# Editing a nanobody against the ribosomal silencing factor RsfS

RsfS is a bacterial protein that keeps ribosomal subunits from joining, and the target here came from *Methylohalomonas lacus*. The nanobody's site spanned strands bearing E71, W77, L79 and D81, a loop around F34, and helical residues including Y98 and W104.

Target sequence: MTHNEMLTSTIVTALDDMKAIDVQVLDVSEITSFTDTMIIASGRSDVQVKALANGVVAAVKEQGIQPIGVEGVPSEWILVDLGDAVAHIMHPTARAYYQLEKLWSGDLSMPEDSIQESARH

Starting nanobody: EVQLVESGGGLVQPGGSLRLSCAASGFTSRFYSMAWFRQAPGKEREGVSGIIPVGGSTYYADSVKGRFTISSDNAKNTVYLQMNSLRPEDTAVYYCARGNLPLLRLLDPTDYDYWGKGTLVTVSS

The predicted pose of the binder on its target:
């Protein structure tokens, strides 16, 4: 089992244990050299989104891995940068709006003239 | 301290070209988005083009599509806007903006946390 496979397993296990919804793992190693794996998951509330992100951070720290960064829009979307993997913890509304899974799977179809600003809050 | 510095603005005749640069420094996030916005006198600031350097996804306002090209040089932490076939209505102050999340949708200025001071582009005979 490679270091990346162990890192991904740690993240997914933490998310599953904390009842994250719709956990998806994407191999992005052929899309970019900056990371290998993106994990996308949802929490049903701002409290759960924060708790899931904190749980991922805690789980990887227990394995001796320090996060490179944690970025976020409060209550909607927290990005946890772990180097060889990146975790996106998102409210389902934000996840549907941004469609990260389609972008990073190479199956992207972006609306060229759509306006969806009101749905993000 | 974080900083965005635009350069490359100037006076150009209609039909001409300019290349804008936005150099970023002091940022630690790796999965971010960059955008160009512009504001003409007496008008609201509007989105021009955006890029997510990781993955290379790009976006363009309809008014510039086919004439402007956004690109990035990740090694230099720099984003470029190549502006071709310039028109008088392209006259504006152009601002570079950055968000620390990989924003994939419409160019909304409220999604960007960091802004440069702007560079003036004047398209006139």
């Amino acid at each position: 089992m490679t270091h990346n496979e162990m890192l991904t397993s740690t993240i997914v296990t933490a998310l599953d244990d904390m009842k994250a919804i719709d956990v998806q793992v994407l191999d992005v190693s052929e899309i970019t050299s900056f990371t290998d794996t993106m994990i996308i998951a949802s929490g049903r509330s701002d409290v759960q989104v924060k708790a899931l992100a904190n749980g991922v951070v805690a789980a990887v720290k227990e394995q001796g891995i320090q996060p490179i960064g944690v970025e976020g829009v409060p209550s909607e979307w927290i990005l946890v940068d772990l180097g060889d993997a990146v975790a996106h913890i998102m409210h389902p509304t934000a996840r549907a709006y941004y469609q990260l899974e389609k972008l990073w799977s190479g199956d992207l179809s972006m609306p060229e003239d759509s306006i969806q600003e009101s749905a993000r809050h | 301290e974080v900083q965005l510095v635009e350069s490359g603005g100037g006076l150009v005749q209609p039909g001409g070209s300019l290349r804008l640069s936005c150099a970023a420094s002091g940022f630690t996030s790796r999965f971010y988005s960059m955008a160009w916005f512009r504001q003409a006198p007496g008008k609201e600031r509007e989105g021009v083009s955006g890029i997510i350097p990781v993955g290379g996804s790009t976006y363009y306002a309809d008014s510039v599509k086919g004439r402007f090209t956004i690109s990035s040089d990740n090694a230099k932490n720099t984003v470029y806007l190549q502006m071709n076939s310039l028109r008088p209505e392209d006259t504006a102050v152009y601002y570079c903006a950055r968000g620390n999340l990989p924003l994939l949708r419409l160019l909304d200025p409220t999604d960007y946390d960091y802004w440069g001071k702007g560079t003036l582009v004047t398209v006139s005979s």

Residues are numbered sequentially along each chain, without an antibody numbering scheme. All structures and binding effects below were computed, and none was measured.

## F31L, V54F and Y59T

In the binder's CDR1, F31 lay against target F34, T35, L79, D81 and V86. In CDR2, V54 touched target F34 and W104, and Y59 touched M110. Together, the edits were predicted to destabilize the complex. No reliable pose emerged, and no single edit could be blamed.

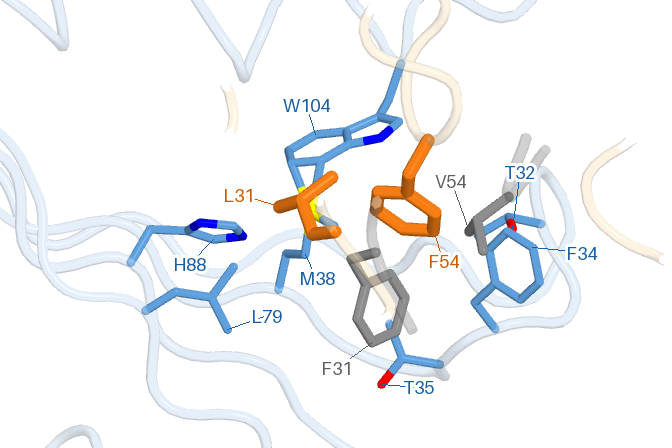
F31L and V54F near target F34, L79 and W104, with old side chains gray, new ones orange and target residues blue. Dashes in these pictures mark polar contacts in a single prediction; the description keeps to bonds found in a majority of the models.

## R105Y

Binder R105, in CDR3, rested on target Y97 and Y98 and hydrogen-bonded to the Y97 backbone. Tyrosine left predicted binding about the same, so the edit was dropped. In a shifted pose it kept both neighbors without the hydrogen bond, suggesting that bond was dispensable.

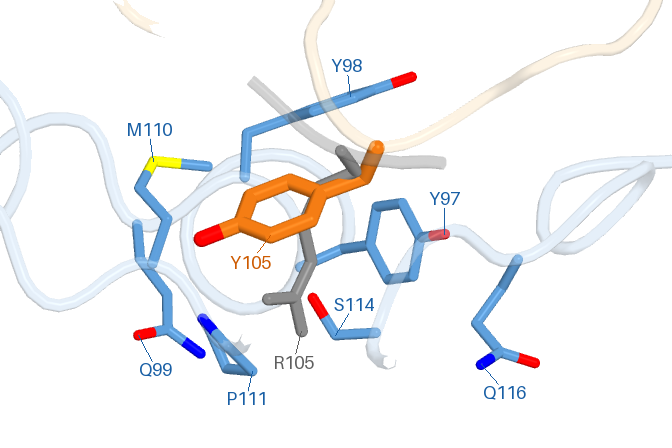
R105Y beside target Y97 and Y98.

## G55A and S57F

Binder G55 had no consistent partner, and S57 only grazed target L103 and L108. The pair gave a predicted gain and became the best design so far. A55 met target L103 and W104, while F57 reached L103 and M110. As the pose shifted, the binder's V54 backbone gained a hydrogen bond to target T32, and binder P102 left target L79. Covering more hydrophobic surface probably helped.

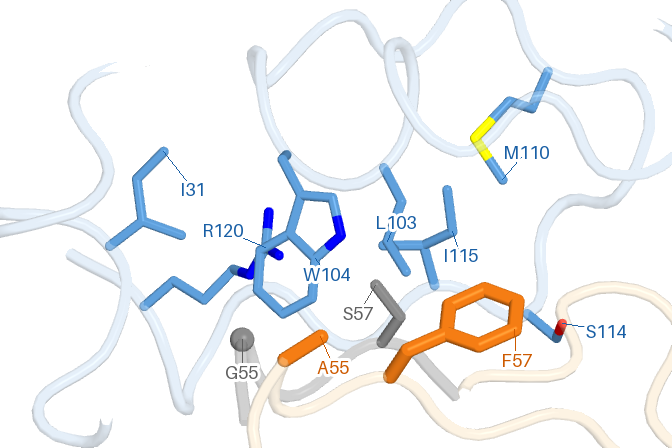
G55A and S57F near target L103, W104 and M110.

## R30L, V54L and A55I

Binder R30 formed a salt bridge with target D81 and hydrogen bonds to the F34 and G83 backbones. V54 sat against target T32, F34 and W104, and A55 against L103 and W104. This variant was less likely to bind, by the model, and its placement was uncertain. Leucine cannot supply arginine's polar bonds, though the bulkier CDR2 residues may also have mattered.

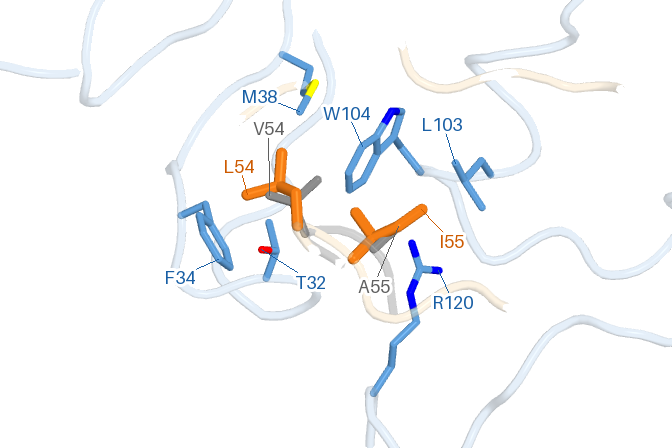
V54L and A55I, overlaid on the earlier pose, near target F34, L103 and W104.

## F31I and D111Y

Binder F31 nestled among target F34, T35, M38, L79, D81 and V86, while D111 hydrogen-bonded to target Y98. The result was a predicted loss. I31 retained only L79, Y111 found no stable partner, and the pose moved, bringing binder N74 onto target F34. Either weakened site could have been responsible.

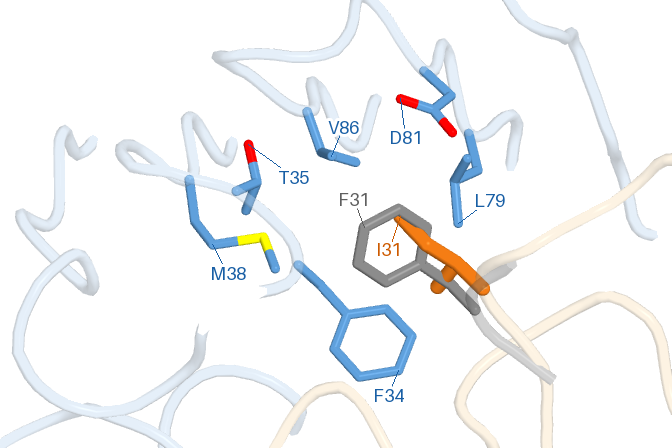
F31I among target F34, M38, L79 and V86.

## N100T

Binder N100 leaned on target E71. Threonine was predicted to destabilize the complex, and no dependable pose was found. Its branch next to the backbone may have disturbed CDR3, but the contacts did not explain the result.

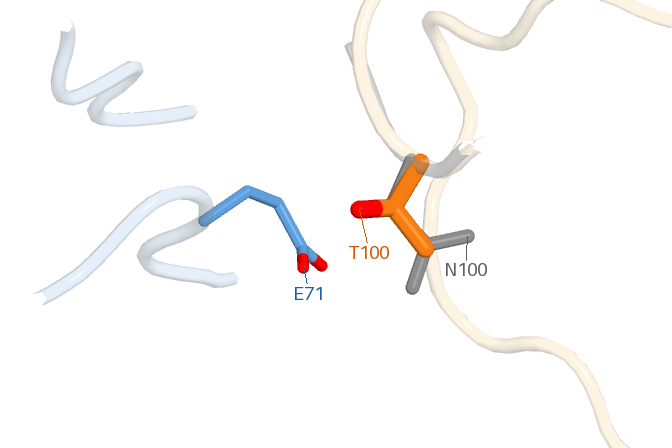
N100T beside target E71.

## R30S and F57S

Binder R30 held target D81 and the F34 and G83 backbones, and F57 covered target L103 and M110. With serine at both positions, the predicted loss was large. The model could not place the binder with confidence. Serine is too short to reproduce either set of contacts, and this variant alone could not say which mattered.

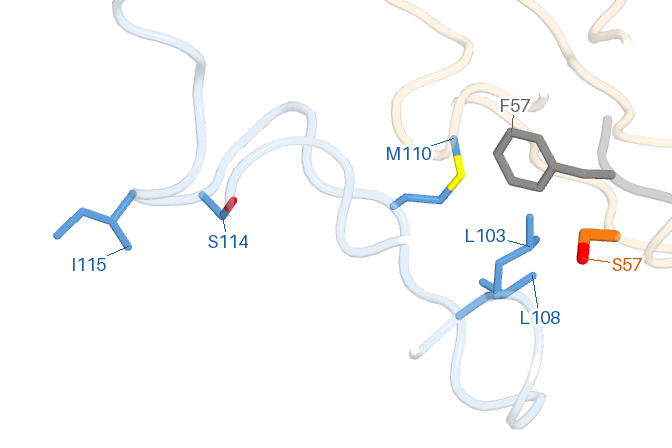
F57S near target L103 and M110.

## S29K, L103V and R105K

Binder S29 touched target E71, binder L103 touched target Y98, and R105 lay on Y97 and Y98. The variant was less likely to bind, by the model. In a different pose, K29 still met E71, the V103 backbone hydrogen-bonded to Y98, and K105 had no lasting contact. Reduced packing on the target's tyrosines was one possible cause.

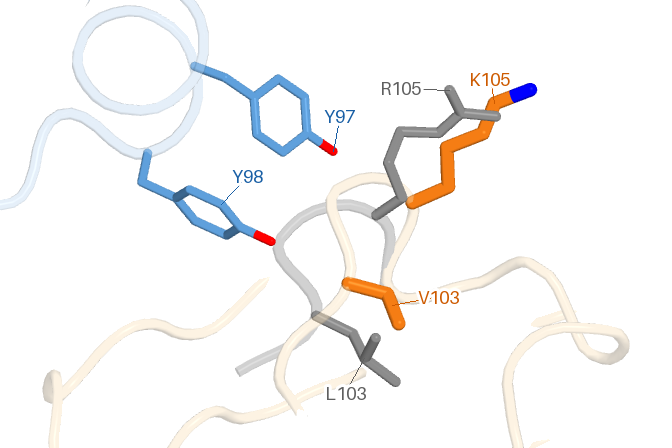
L103V and R105K near target Y97 and Y98, with the old binder overlaid on the new pose.

## F57S

This edit removed the binder ring lying on target L103 and M110. Predicted binding hardly changed, and F57 stayed. Serine only brushed target L103, while binder P102 picked up target H88 and binder L104 picked up target L100. With the ring apparently dispensable, R30S was the likely source of the double-serine loss, and G55A of the earlier gain.

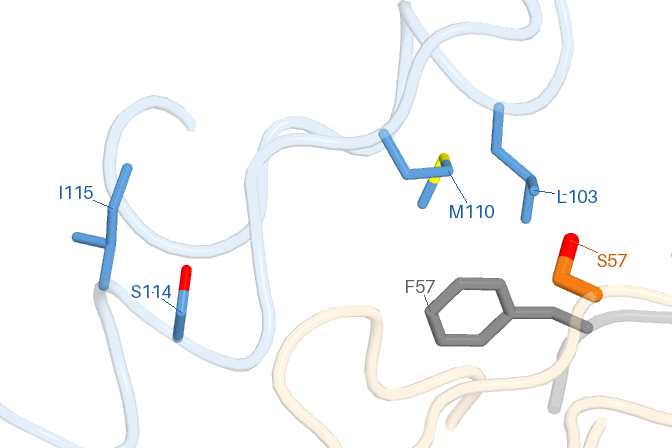
F57S beside target L103 and M110.

## R30S, V54R and L101V

Binder R30 was paired with target D81, V54 contacted target T32, F34 and W104, and L101 lay across E71, G72, W77 and L79. These edits were predicted to destabilize the complex greatly, leaving no trustworthy pose. Losing R30 may have been enough, although a charge against target F34 or a shorter side chain at 101 could have added to it.

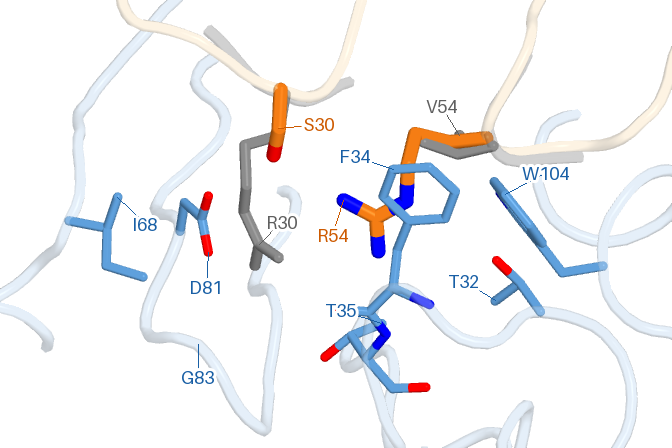
R30S and V54R, overlaid on the earlier pose, near target F34, D81 and W104.

## A55R, Y59F and R105Y

Binder A55 touched target L103 and W104, Y59 touched E112 and S114, and R105 touched Y97 and Y98. The combination was predicted to stabilize the complex, and all three edits were carried forward. R55 lay along target I31, L103 and W104 and hydrogen-bonded to the L103 backbone, while F59 and Y105 both met target I115. Arginine's long stem and polar tip plausibly suited this patch, but its share of the gain was not isolated.

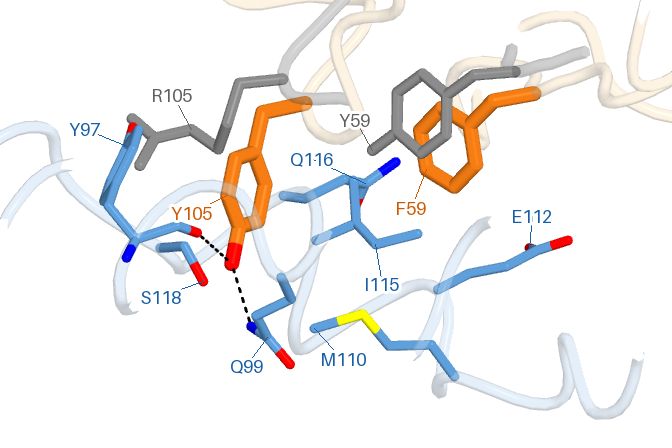
Y59F and R105Y near target Y97, E112 and I115.

## R55M and N100T

Binder R55 contacted target I31, L103 and W104, including the L103 backbone, and N100 rested on target E71. By the model, this variant was far less likely to bind, and it had no reliable pose. N100T had already been unfavorable alone. Methionine's lack of a hydrogen-bond donor may have deepened the loss.

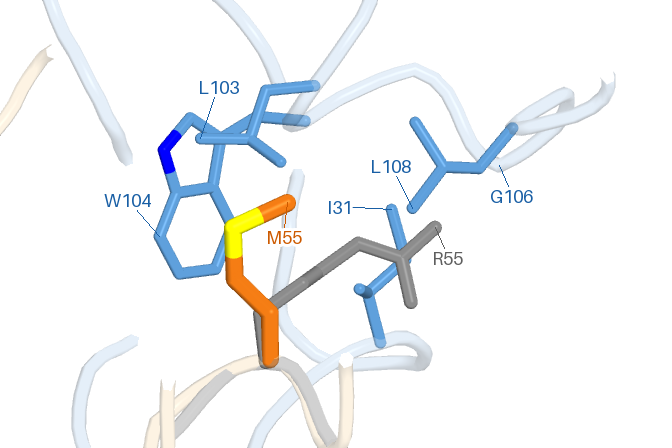
R55M, overlaid on the earlier pose, near target I31, L103 and W104.

## F31I

Binder F31 now touched target F34, T35, M38, D81, V86 and W104. Isoleucine brought a predicted loss. It reached only L79 and V86, suggesting that a smaller, branched side chain could not fill the space a flat ring occupied.

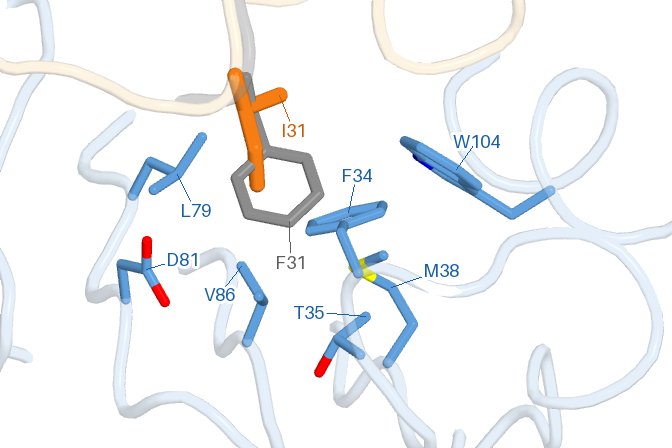
F31I among target F34, L79, V86 and W104.

## L103F

Binder L103 made only glancing contact with target W77 and Y98. Phenylalanine produced a large predicted gain and was kept. Its ring settled against both aromatic residues, probably filling room that leucine had left. Elsewhere, binder R55 gained a hydrogen bond to the target S105 backbone, P102 regained target L79, and V54 lost target W104.

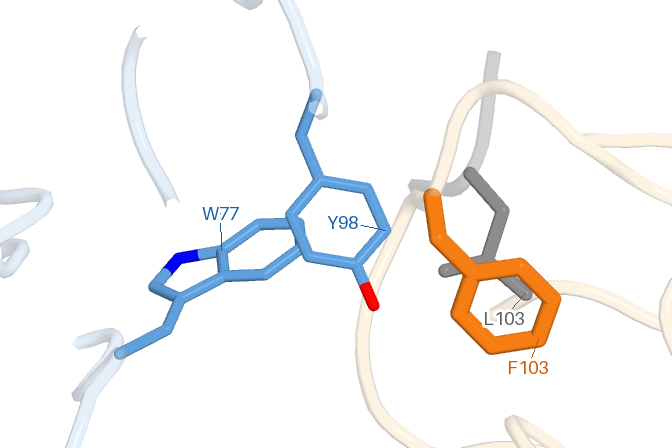
L103F beside target W77 and Y98.

## F57I and L101P

Binder F57 lay on target L103 and I115, and L101 on target E71, W77 and L79. The pair was predicted to destabilize the complex severely, and no convincing pose remained. Position 57 had earlier tolerated serine, so proline, which shortens the side chain and constrains the backbone, was the likelier cause.

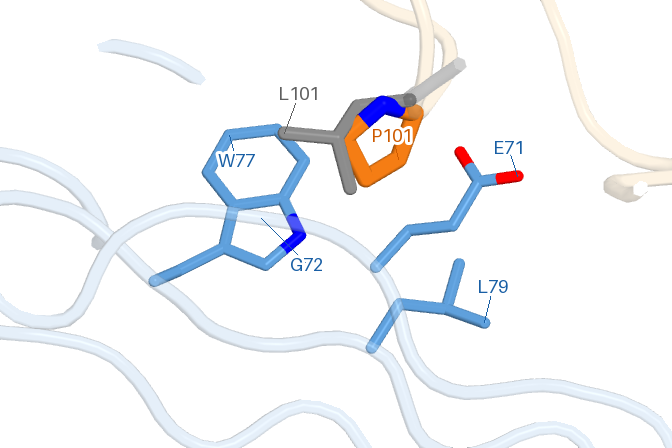
L101P near target E71, W77 and L79.

## The best design and what RsfS wants from a binder

The best design overall carried G55R, S57F, Y59F, L103F and R105Y. It was far more likely to bind than the start, by the model, and its interface was confidently predicted.

Final nanobody: EVQLVESGGGLVQPGGSLRLSCAASGFTSRFYSMAWFRQAPGKEREGVSGIIPVRGFTFYADSVKGRFTISSDNAKNTVYLQMNSLRPEDTAVYYCARGNLPFLYLLDPTDYDYWGKGTLVTVSS

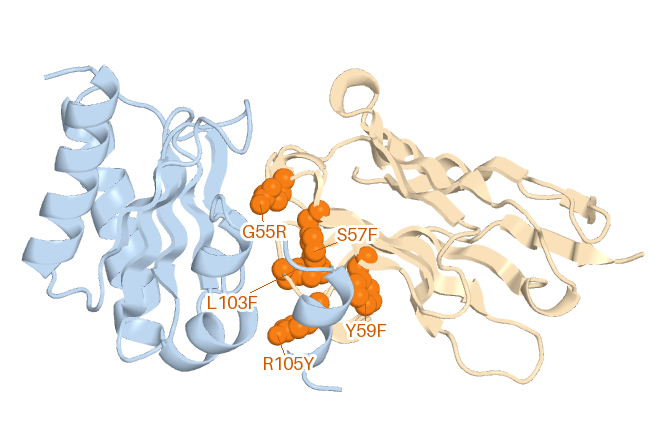
The whole final complex, with the target pale blue, the binder pale orange and side chains that differ from the start as orange spheres.

The predictions favor aromatic rings at two binder positions: F31 among target F34, M38 and V86, and F103 against target W77 and Y98. They also favor keeping R30, whose charged tip reaches target D81 and nearby backbone.

With less direct evidence, they favor a compact V54 by target F34, a long hydrogen-bond donor such as R55 by target L103 and W104, and hydrophobic L101 over target W77 and L79. Binder D108, T110 and D111 also made polar contacts with target R120 in the final model, though their value was not isolated. Position 57 tolerated serine or phenylalanine, and 105 arginine or tyrosine.

On the binder, the predictions argue against isoleucine at 31, threonine at 100, removing the arginine at 30 and, more tentatively, proline at 101.